# An antibody Fv against a pyridoxamine 5'-phosphate oxidase N-terminal domain-containing protein

The binder covered a surface made largely of loops, bordered by strands and helices, on a pyridoxamine 5'-phosphate oxidase N-terminal domain-containing protein from Actinomycetes. A basic patch lay beside a stretch rich in glycine and proline. All structures and binding outcomes here were computed, and none was measured.

Target sequence: MARLTDEVRRLFDDKNFAVLSTVEPDGAPHSTVVWVKRDEDDLLFALPRSRRKTANLYRDPRVSVAIFDPAGPYESVQVQGVAALQDDPDGTLIDELSHEYTGGPYPGFAGPNPEWVIARVTVEKVFSPWPA

Starting Fv: VH: EVQLQQSGPELVKPGASVKISCKTSGYDFDDYFMYWVKQSLGKSLEWIGGNDVFTDKKTYKQFFKGKATLTVDKSSSTAYMELRSLTSEDSAVYYCARGESDEIPAMAFWGQGTSVTVSS VL: DIVMTQSQKFMSTSVGDRVSVTCKSSQNIYLNVAWYQQKPGQSPKALIYSASYRYSGVPDHFTGSGSGTDFTLTISNVQSADLAEYFCQQYNTAPLTFGGGTKLEIK

Here is the predicted structure of the unmutated complex.
């Protein structure tokens, strides 16, 4: 379990977009842009159960997460770890993230309201431009 | 590059049905929600409904329940909308549009539109 | 249903001007608004989401602002390529609804 430094924590706390990468059945990477919440040294993602990335994580929990501030994109961070999945039937995490990123509740209506899952990533390795 | 290629124009008689296709490329079809939008001549845009492509779950604006049927074919990365029992009120340009993300349900990418003309 | 009102149906401007397209929602939609550009004979093109975030490839002379019920798309240094109709759209509450549009004409 790796500790996140203050500079790395700032990137995850500052409402930047994260790239979450998961492992496809054939071993290829699959990446999407997502919101992220930090919980101490763990990273939380709200994912619809029905998405390919979520199916990937049930089969193979390995993840890579990249994040950067658009104002300074060459100071980027990559994290490697493993995800544990937890049902979130009330969508509490996506609603919390929506308030943080957009200032309002998750709108929930644009399509079928998905069954939400929380992916909790235990961080194993951190690659950052700053000293540890 | 993300592309949504819709089927060509339709000229049909009242009472007929039409099925519009929206073939996608440049992204993983299963990862995004698909919207459908109507635009009558000289008017604003009207949301019809959409698909969660991975599960094929559908949502319809109440007015379009029974008028529109949304389906997907994952093997060809194609979404479909069938309009039935057509009347002159159904004459419009119809768009498919892909959502930005699960977090932001805005319509980020649009097809070129399919003109449907219903005339006797 | 949430009504999205664009009070200006038409606006005339000149190249180099600064124009503001306004949009008012009938209730609080926080930041859950998008803006679209539709050029004559074309499909809509996404410009802005979450009130102020530009999509990739959208020129930086398009600026979104506002929150709650009052939203603005500002076009600074208007160019001839900006001849289009502009629509706001809320995605706070189903059904998704669009403004009536504002046609920008270049003199």
């Amino acid at each position: 379990m790796a500790r996140l430094t203050d500079e790395v924590r700032r990137l995850f706390d500052d409402k930047n977009f994260a790239v979450l990468s998961t492992v496809e059945p054939d071993g290829a990477p699959h990446s999407t842009v997502v919101w992220v919440k930090r919980d101490e040294d763990d990273l939380l993602f709200a994912l619809p159960r029905s998405r390919r990335k979520t199916a990937n994580l049930y089969r193979d929990p390995r993840v890579s997460v990249a994040i950067f501030d658009p104002a300074g994109p060459y100071e980027s961070v990559q994290v490697q770890g493993v995800a544990a999945l937890q049902d979130d039937p009330d969508g509490t995490l996506i609603d919390e993230l929506s308030h943080e990123y957009t200032g309002g509740p998750y709108p929930g209506f644009a399509g079928p309201n998905p069954e939400w899952v929380i992916a909790r990533v235990t961080v194993e390795k951190v690659f950052s431009p700053w000293p540890a | 590059e993300v592309q949504l290629q819709q089927s060509g124009p339709e000229l049909v008689k009242p009472g007929a049905s039409v099925k519009i296709s929206c073939k996608t490329s440049g992204y993983d079809f299963d990862d995004y929600f698909m919207y459908w939008v109507k635009q009558s001549l000289g008017k604003s845009l009207e949301w019809i409904g959409g698909n969660d492509v991975f599960t094929d779950k559908k949502t319809y604006k109440q007015f379009f329940k029974g008028k529109a049927t949304l389906t997907v074919d994952k093997s060809s990365s194609t979404a479909y909308m069938e309009l039935r029992s057509l009347t002159s009120e159904d004459s419009a340009v119809y768009y498919c549009a892909r959502g930005e993300s699960d977090e932001i349900p805005a319509m980020a990418f649009w097809g070129q539109g399919t003109s449907v003309t219903v005339s006797s | 249903d949430i009504v999205m009102t664009q009070s200006q149906k038409f606006m005339s401007t000149s190249v180099g001007d600064r124009v503001s397209v306004t949009c008012k929602s009938s209730q609080n939609i926080y930041l859950n608004v998008a803006w679209y550009q539709q050029k004559p004979g074309q499909s809509p093109k996404a410009l802005i989401y979450s009130a102020s975030y530009r999509y990739s490839g959208v020129p930086d002379h398009f600026t979104g602002s506002g929150s709650g019920t009052d939203f603005t798309l500002t076009i600074s240094n208007v160019q001839s390529a900006d001849l289009a109709e502009y629509f706001c759209q809320q995605y706070n509450t189903a059904p998704l609804t669009f403004g009536g549009g504002t046609k920008l004409e270049i003199k």

Numbering is sequential along each chain. Binder residues are labelled heavy-chain or light-chain, and unlabelled residues belong to the target. Each trial was compared with the incumbent, the best design up to that point.

## CDR-H1, CDR-H2 and the light-chain loops

In trial 1, heavy-chain D30->E + F33->M + T55->V left predicted affinity about the same. The longer acid kept the salt bridge with R52, and valine lay against S50 as threonine had. Methionine gave up the ring's contacts with G111 and P112, perhaps offset by new polar contacts from CDR-H3.

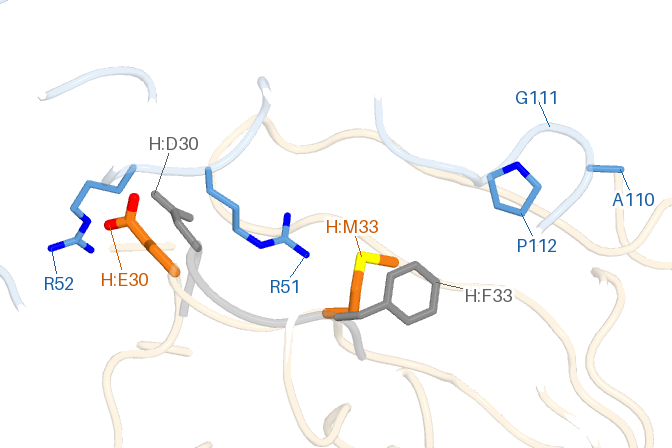
Heavy-chain F33->M and D30->E with target R51, R52 and A110–P112; in the close-ups, old side chains are gray, new ones orange and target residues blue. Only one of the repeated predictions is pictured each time, with dashes for its possible hydrogen bonds; only those that persist from model to model count as bonds in the text.

Trial 2, heavy-chain F54->L + light-chain L96->V, was disfavored by the calculation. Leucine in CDR-H2 retained S50 and added R51, while valine in CDR-L3 retained F109 and added A110. These contacts did not explain the decline.

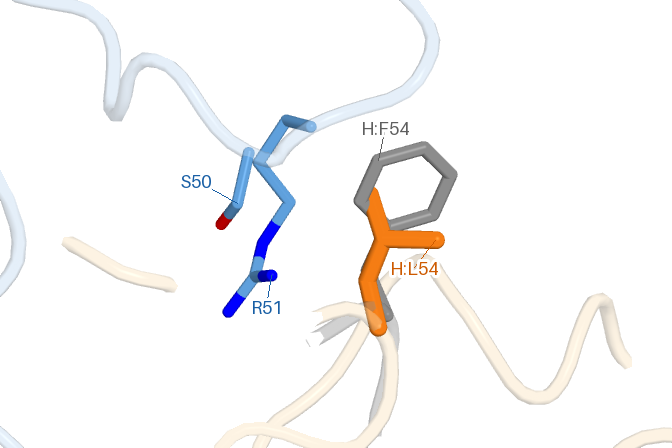
Heavy-chain F54->L with target S50 and R51.

Trial 3 combined heavy-chain D28->L + Y35->W + light-chain N32->D, with little change in predicted affinity. Tryptophan reached F109 and G111, where tyrosine had made no steady contact, and the new aspartate met P107. Light-chain L31 lost T102, and the added contacts brought no net advantage.

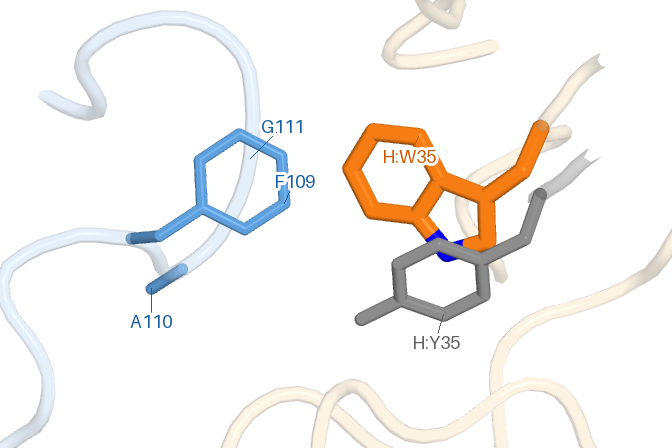
Heavy-chain Y35->W with target F109, A110 and G111.

With heavy-chain D30->E + light-chain Y30->I + T93->N, trial 4 was predicted to bind more weakly. The R52 salt bridge survived, and light-chain position 93 still only grazed F109. In CDR-L1, isoleucine kept P105 but lost G104, and light-chain L31 lost T102. A flat ring may cover this exposed backbone better, although that substitution was not isolated.

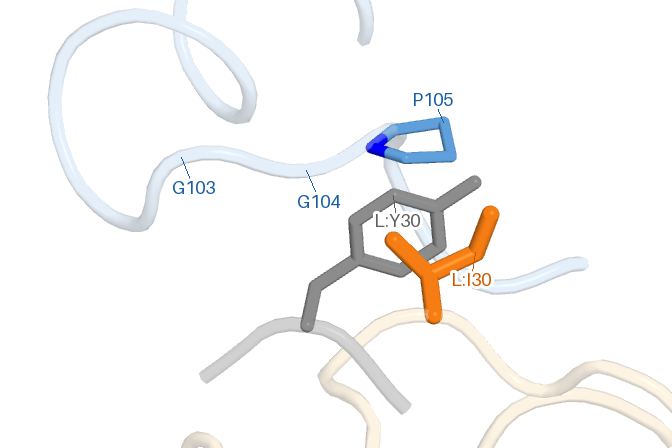
Light-chain Y30->I with target G103, G104 and P105.

## CDR-H3 and the surrounding contacts

The calculation was indifferent to heavy-chain F54->Y + D102->M in trial 5. The aspartate had touched P48, formed a salt bridge with R51 and hydrogen-bonded to Y106 through its backbone; methionine merely rested against R51. The pose shifted, and tyrosine gained a hydrogen bond to the S50 backbone. Fresh contacts with F17 may also have compensated.

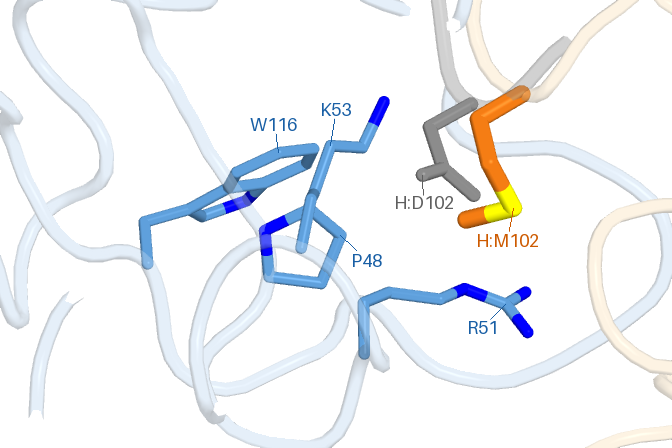
Heavy-chain D102->M with target P48, R51, K53 and W116.

Predicted affinity decreased sharply in trial 6, with heavy-chain D102->K + E103->N + light-chain Y49->F. No reliable complex was obtained. The acids had engaged R51 and W35, respectively, whereas the framework tyrosine had only brushed F17. Lysine facing R51 would plausibly be repelled, but the substitutions could not be separated.

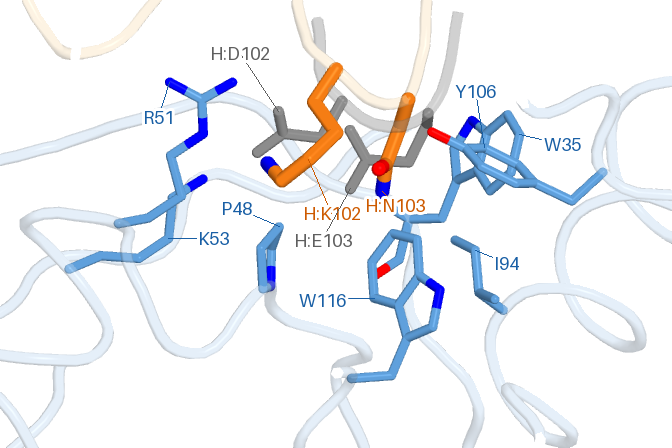
Heavy-chain D102->K and E103->N with target residues including W35, P48, R51 and K53.

Trial 7, light-chain L31->E + Y53->R + Y91->K, was predicted to bind more weakly, and its placement was uncertain. Light-chain L31 had lain against T102 and light-chain Y91 against P107, while light-chain Y53 had no steady partner. Charged groups may have suited these uncharged contacts poorly.

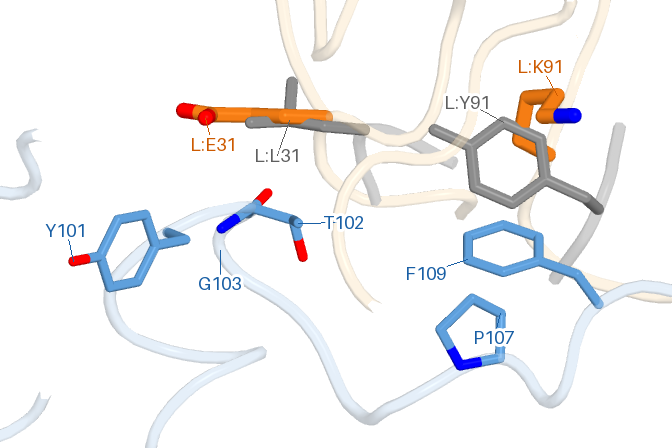
Light-chain Y91->K and L31->E with target Y101, T102, G103, P107 and F109.

For heavy-chain F33->Y + D102->T + light-chain N92->V in trial 8, predicted affinity was essentially unchanged. Tyrosine lost the G111 and P112 contacts, and valine remained peripheral. Threonine kept the backbone hydrogen bond to Y106 without the R51 salt bridge. As in trial 5, that salt bridge proved dispensable in a model with new F17 contacts.

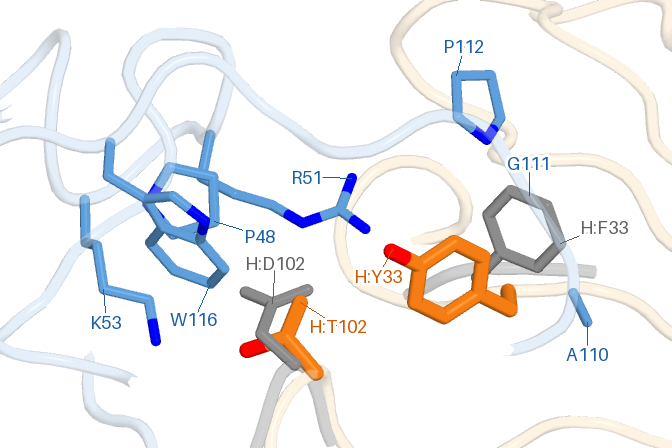
Heavy-chain D102->T and F33->Y with target residues including P48, R51, G111 and P112.

## The outer loops and the light-chain framework

Trial 9, heavy-chain D31->E + light-chain Y30->R, was strongly disfavored by the calculation and yielded no dependable structure. The aspartate had hydrogen-bonded to H30 and, through its backbone, to R51; the tyrosine had covered G104 and P105. Either the longer acid or the missing ring could have been responsible.

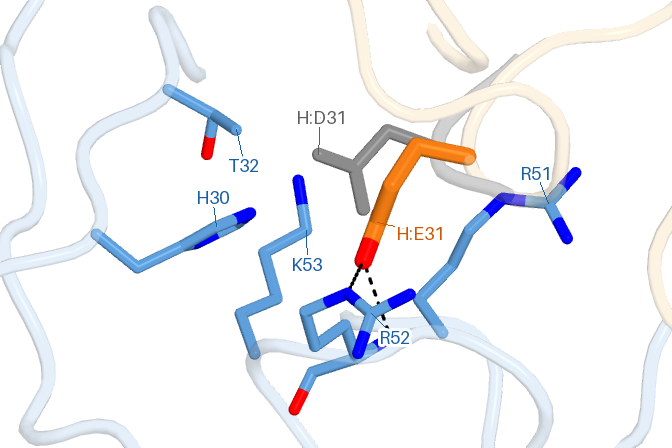
Heavy-chain D31->E with target H30, T32, R51, R52 and K53.

Light-chain L96->I alone decreased predicted affinity in trial 10. Leucine had contacted F109, whereas isoleucine found no steady partner, and heavy-chain D31 lost its backbone bond to R51. Together with valine in trial 2, this suggested that branching next to the backbone fitted this CDR-L3 position poorly.

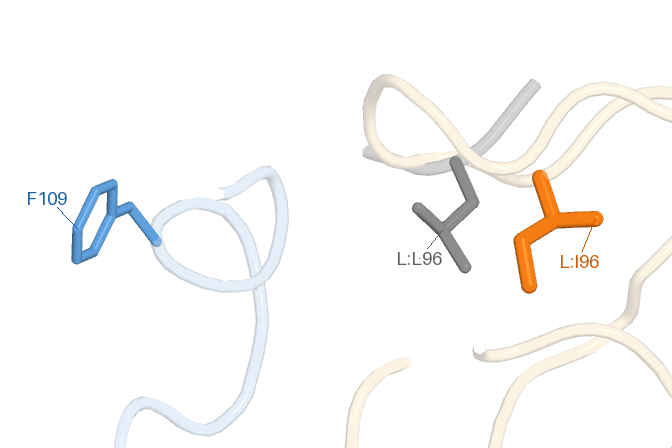
Light-chain L96->I with target F109.

Light-chain Y49->W + Y55->Q increased predicted affinity in trial 11, and this design became the incumbent. Neither new side chain touched the target steadily; of the old pair, only light-chain Y49 had brushed F17. Heavy-chain D102 gained a salt bridge with K53, and heavy-chain E103 a hydrogen bond to the W35 backbone. The effect may have been indirect, but both bonds had also appeared in trial 1 without benefit.

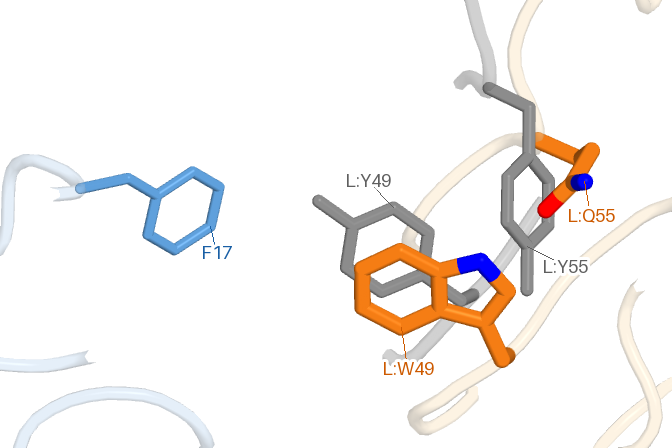
Light-chain Y49->W and Y55->Q with target F17.

## CDR-H3 and CDR-L3

Trial 12, heavy-chain T59->Y + E103->I, was predicted to bind more weakly than the new incumbent. Tyrosine added P112 to threonine's contacts with A110 and G111, while heavy-chain F33 lost G111 and P112. Isoleucine touched F17, V33, V34 and W35 but could not reproduce glutamate's hydrogen bond to the W35 backbone. Broader nonpolar contact apparently did not repay the losses.

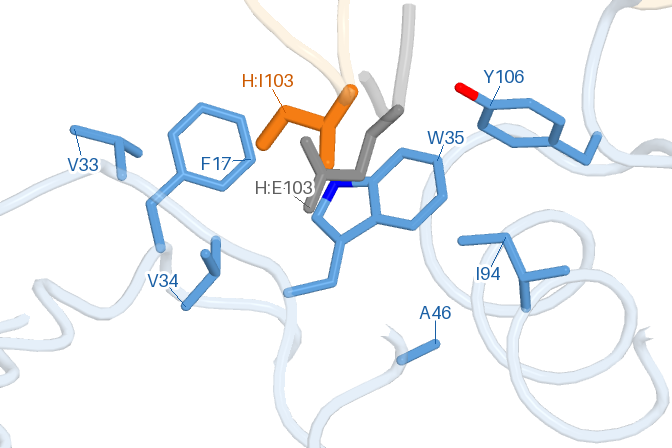
Heavy-chain E103->I with target residues including F17, V33, V34 and W35.

In trial 13, heavy-chain D102->P caused a large decrease in predicted affinity, and the complex could not be modelled with confidence. Aspartate had paired with R51 and K53 and bonded to Y106 through its backbone. Because methionine and threonine had been tolerated in combinations, proline's constrained backbone and missing amide hydrogen were likelier causes than lost charge alone.

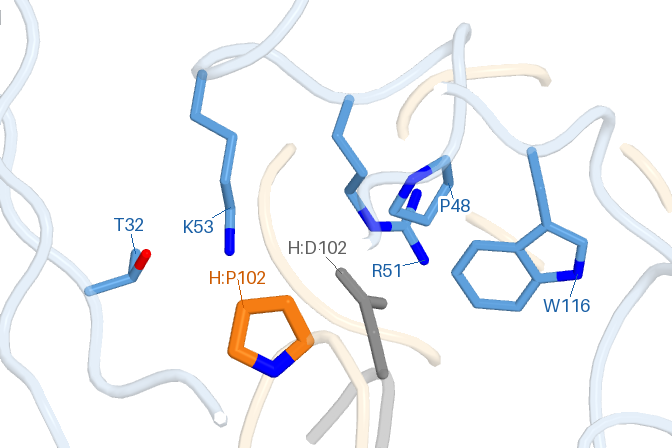
Heavy-chain D102->P with target T32, P48, R51, K53 and W116.

The calculation disfavored heavy-chain D30->E + light-chain Y91->P + T93->N in trial 14. Glutamate again held the R52 salt bridge, and asparagine gained a hydrogen bond to the P107 backbone. However, the new proline lacked tyrosine's contact with P107, and heavy-chain P105 lost that partner too. As in trial 7, removing the ring beside P107 may have been costly.

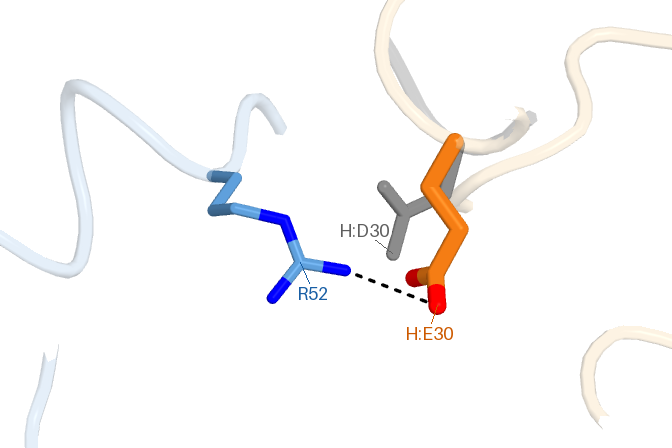
Heavy-chain D30->E with target R52.

## Around the target's glycine- and proline-rich loop

Trial 15, heavy-chain F54->M + P105->L + light-chain A94->F, was predicted to bind more tightly and replaced the incumbent. Methionine kept only S50 from a contact spanning S50–R52 and A55, and leucine kept P107 but lost F109 and P112. Where alanine had touched F109, phenylalanine lay against G111 and P112, a plausible seat for a ring. Heavy-chain D28 and D31 also gained hydrogen bonds, and no single substitution could be credited.

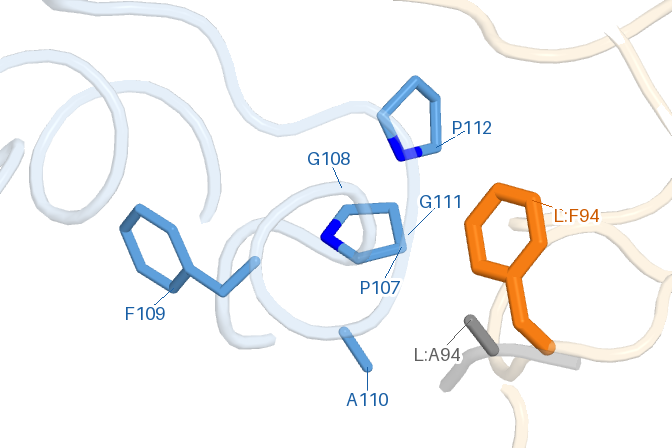
Light-chain A94->F with target P107–P112.

Heavy-chain F33->I was favored by the calculation in trial 16 and was carried forward. Isoleucine preserved the P112 contact, while heavy-chain K57 reached P112, heavy-chain T59 reached G111 and heavy-chain D31 settled against R51. Hydrogen bonds to H30 and the salt bridge from heavy-chain D30 to R52 were lost. The compact side chain may have let its neighbors approach more closely; methionine and tyrosine, in earlier combinations, had both lost P112.

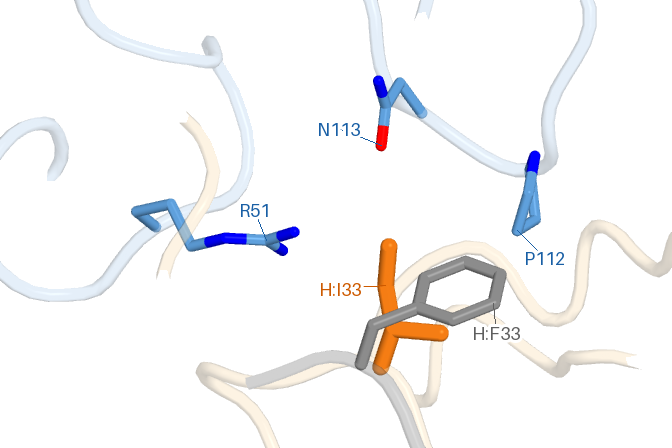
Heavy-chain F33->I with target R51, P112 and N113.

With heavy-chain D102->Y + light-chain F94->Y, trial 17 was predicted to bind far more weakly. The heavy-chain tyrosine kept P48 and Y106, reached W116 and hydrogen-bonded to the A46 backbone, but lost R51. The light-chain tyrosine kept A110 while exchanging G111 and P112 for G108. Heavy-chain D31 also lost contacts with R51 and R52, suggesting that added bulk had unsettled both parts of the site.

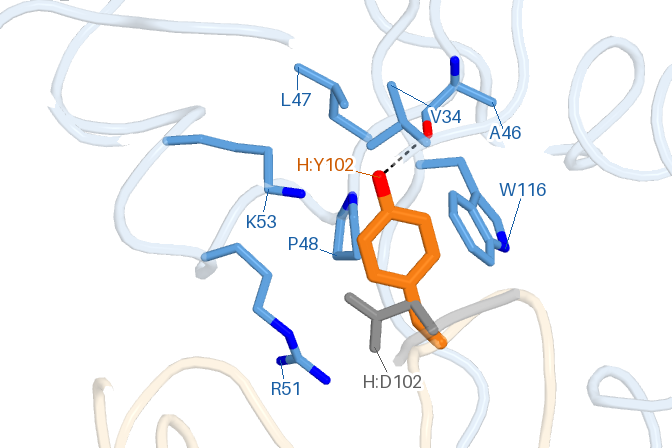
Heavy-chain D102->Y with target residues including A46, P48, R51 and W116.

## The assembled interface

The best design was that of trial 16, carrying heavy-chain F33->I + F54->M + P105->L and light-chain Y49->W + Y55->Q + A94->F. It was predicted to bind far more tightly than the starting Fv, with a confidently modelled interface.

Final Fv: VH: EVQLQQSGPELVKPGASVKISCKTSGYDFDDYIMYWVKQSLGKSLEWIGGNDVMTDKKTYKQFFKGKATLTVDKSSSTAYMELRSLTSEDSAVYYCARGESDEILAMAFWGQGTSVTVSS VL: DIVMTQSQKFMSTSVGDRVSVTCKSSQNIYLNVAWYQQKPGQSPKALIWSASYRQSGVPDHFTGSGSGTDFTLTISNVQSADLAEYFCQQYNTFPLTFGGGTKLEIK

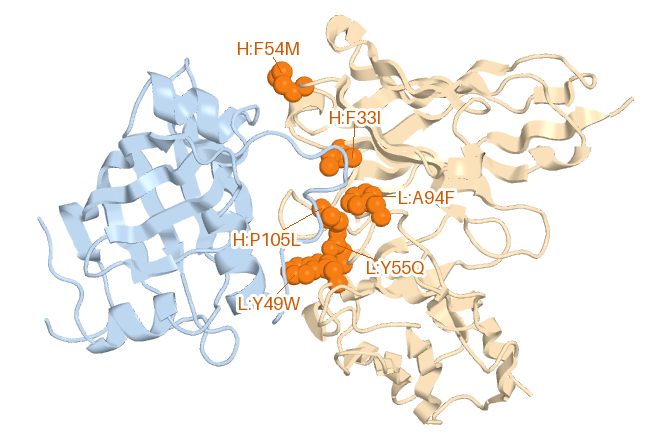
The final complex, with the target pale blue, the binder pale orange and side chains that differ from the start as orange spheres.

The predictions favored short acids around the basic patch: heavy-chain D52 and D102 paired with R51, heavy-chain D28 paired with R52, and heavy-chain D31 contacted both. Along the glycine- and proline-rich stretch, they favored nonpolar side chains, with heavy-chain I33 and light-chain F94 at P112, heavy-chain L105 at P107 and light-chain Y30 across G103–P105. Heavy-chain M54 at S50, heavy-chain E103 at W35, and light-chain W49 and Y53 at F17 lined the remaining surface.

The clearest substitutions to avoid, each tested alone, were proline at heavy-chain 102 and isoleucine at light-chain 96. Combined trials also argued against lysine or tyrosine at heavy-chain 102, and against replacing heavy-chain D31 or E103 or light-chain Y30 or Y91. Overall, the predictions favored a close fit to the target's loops, and additional contacts alone did not ensure an improvement.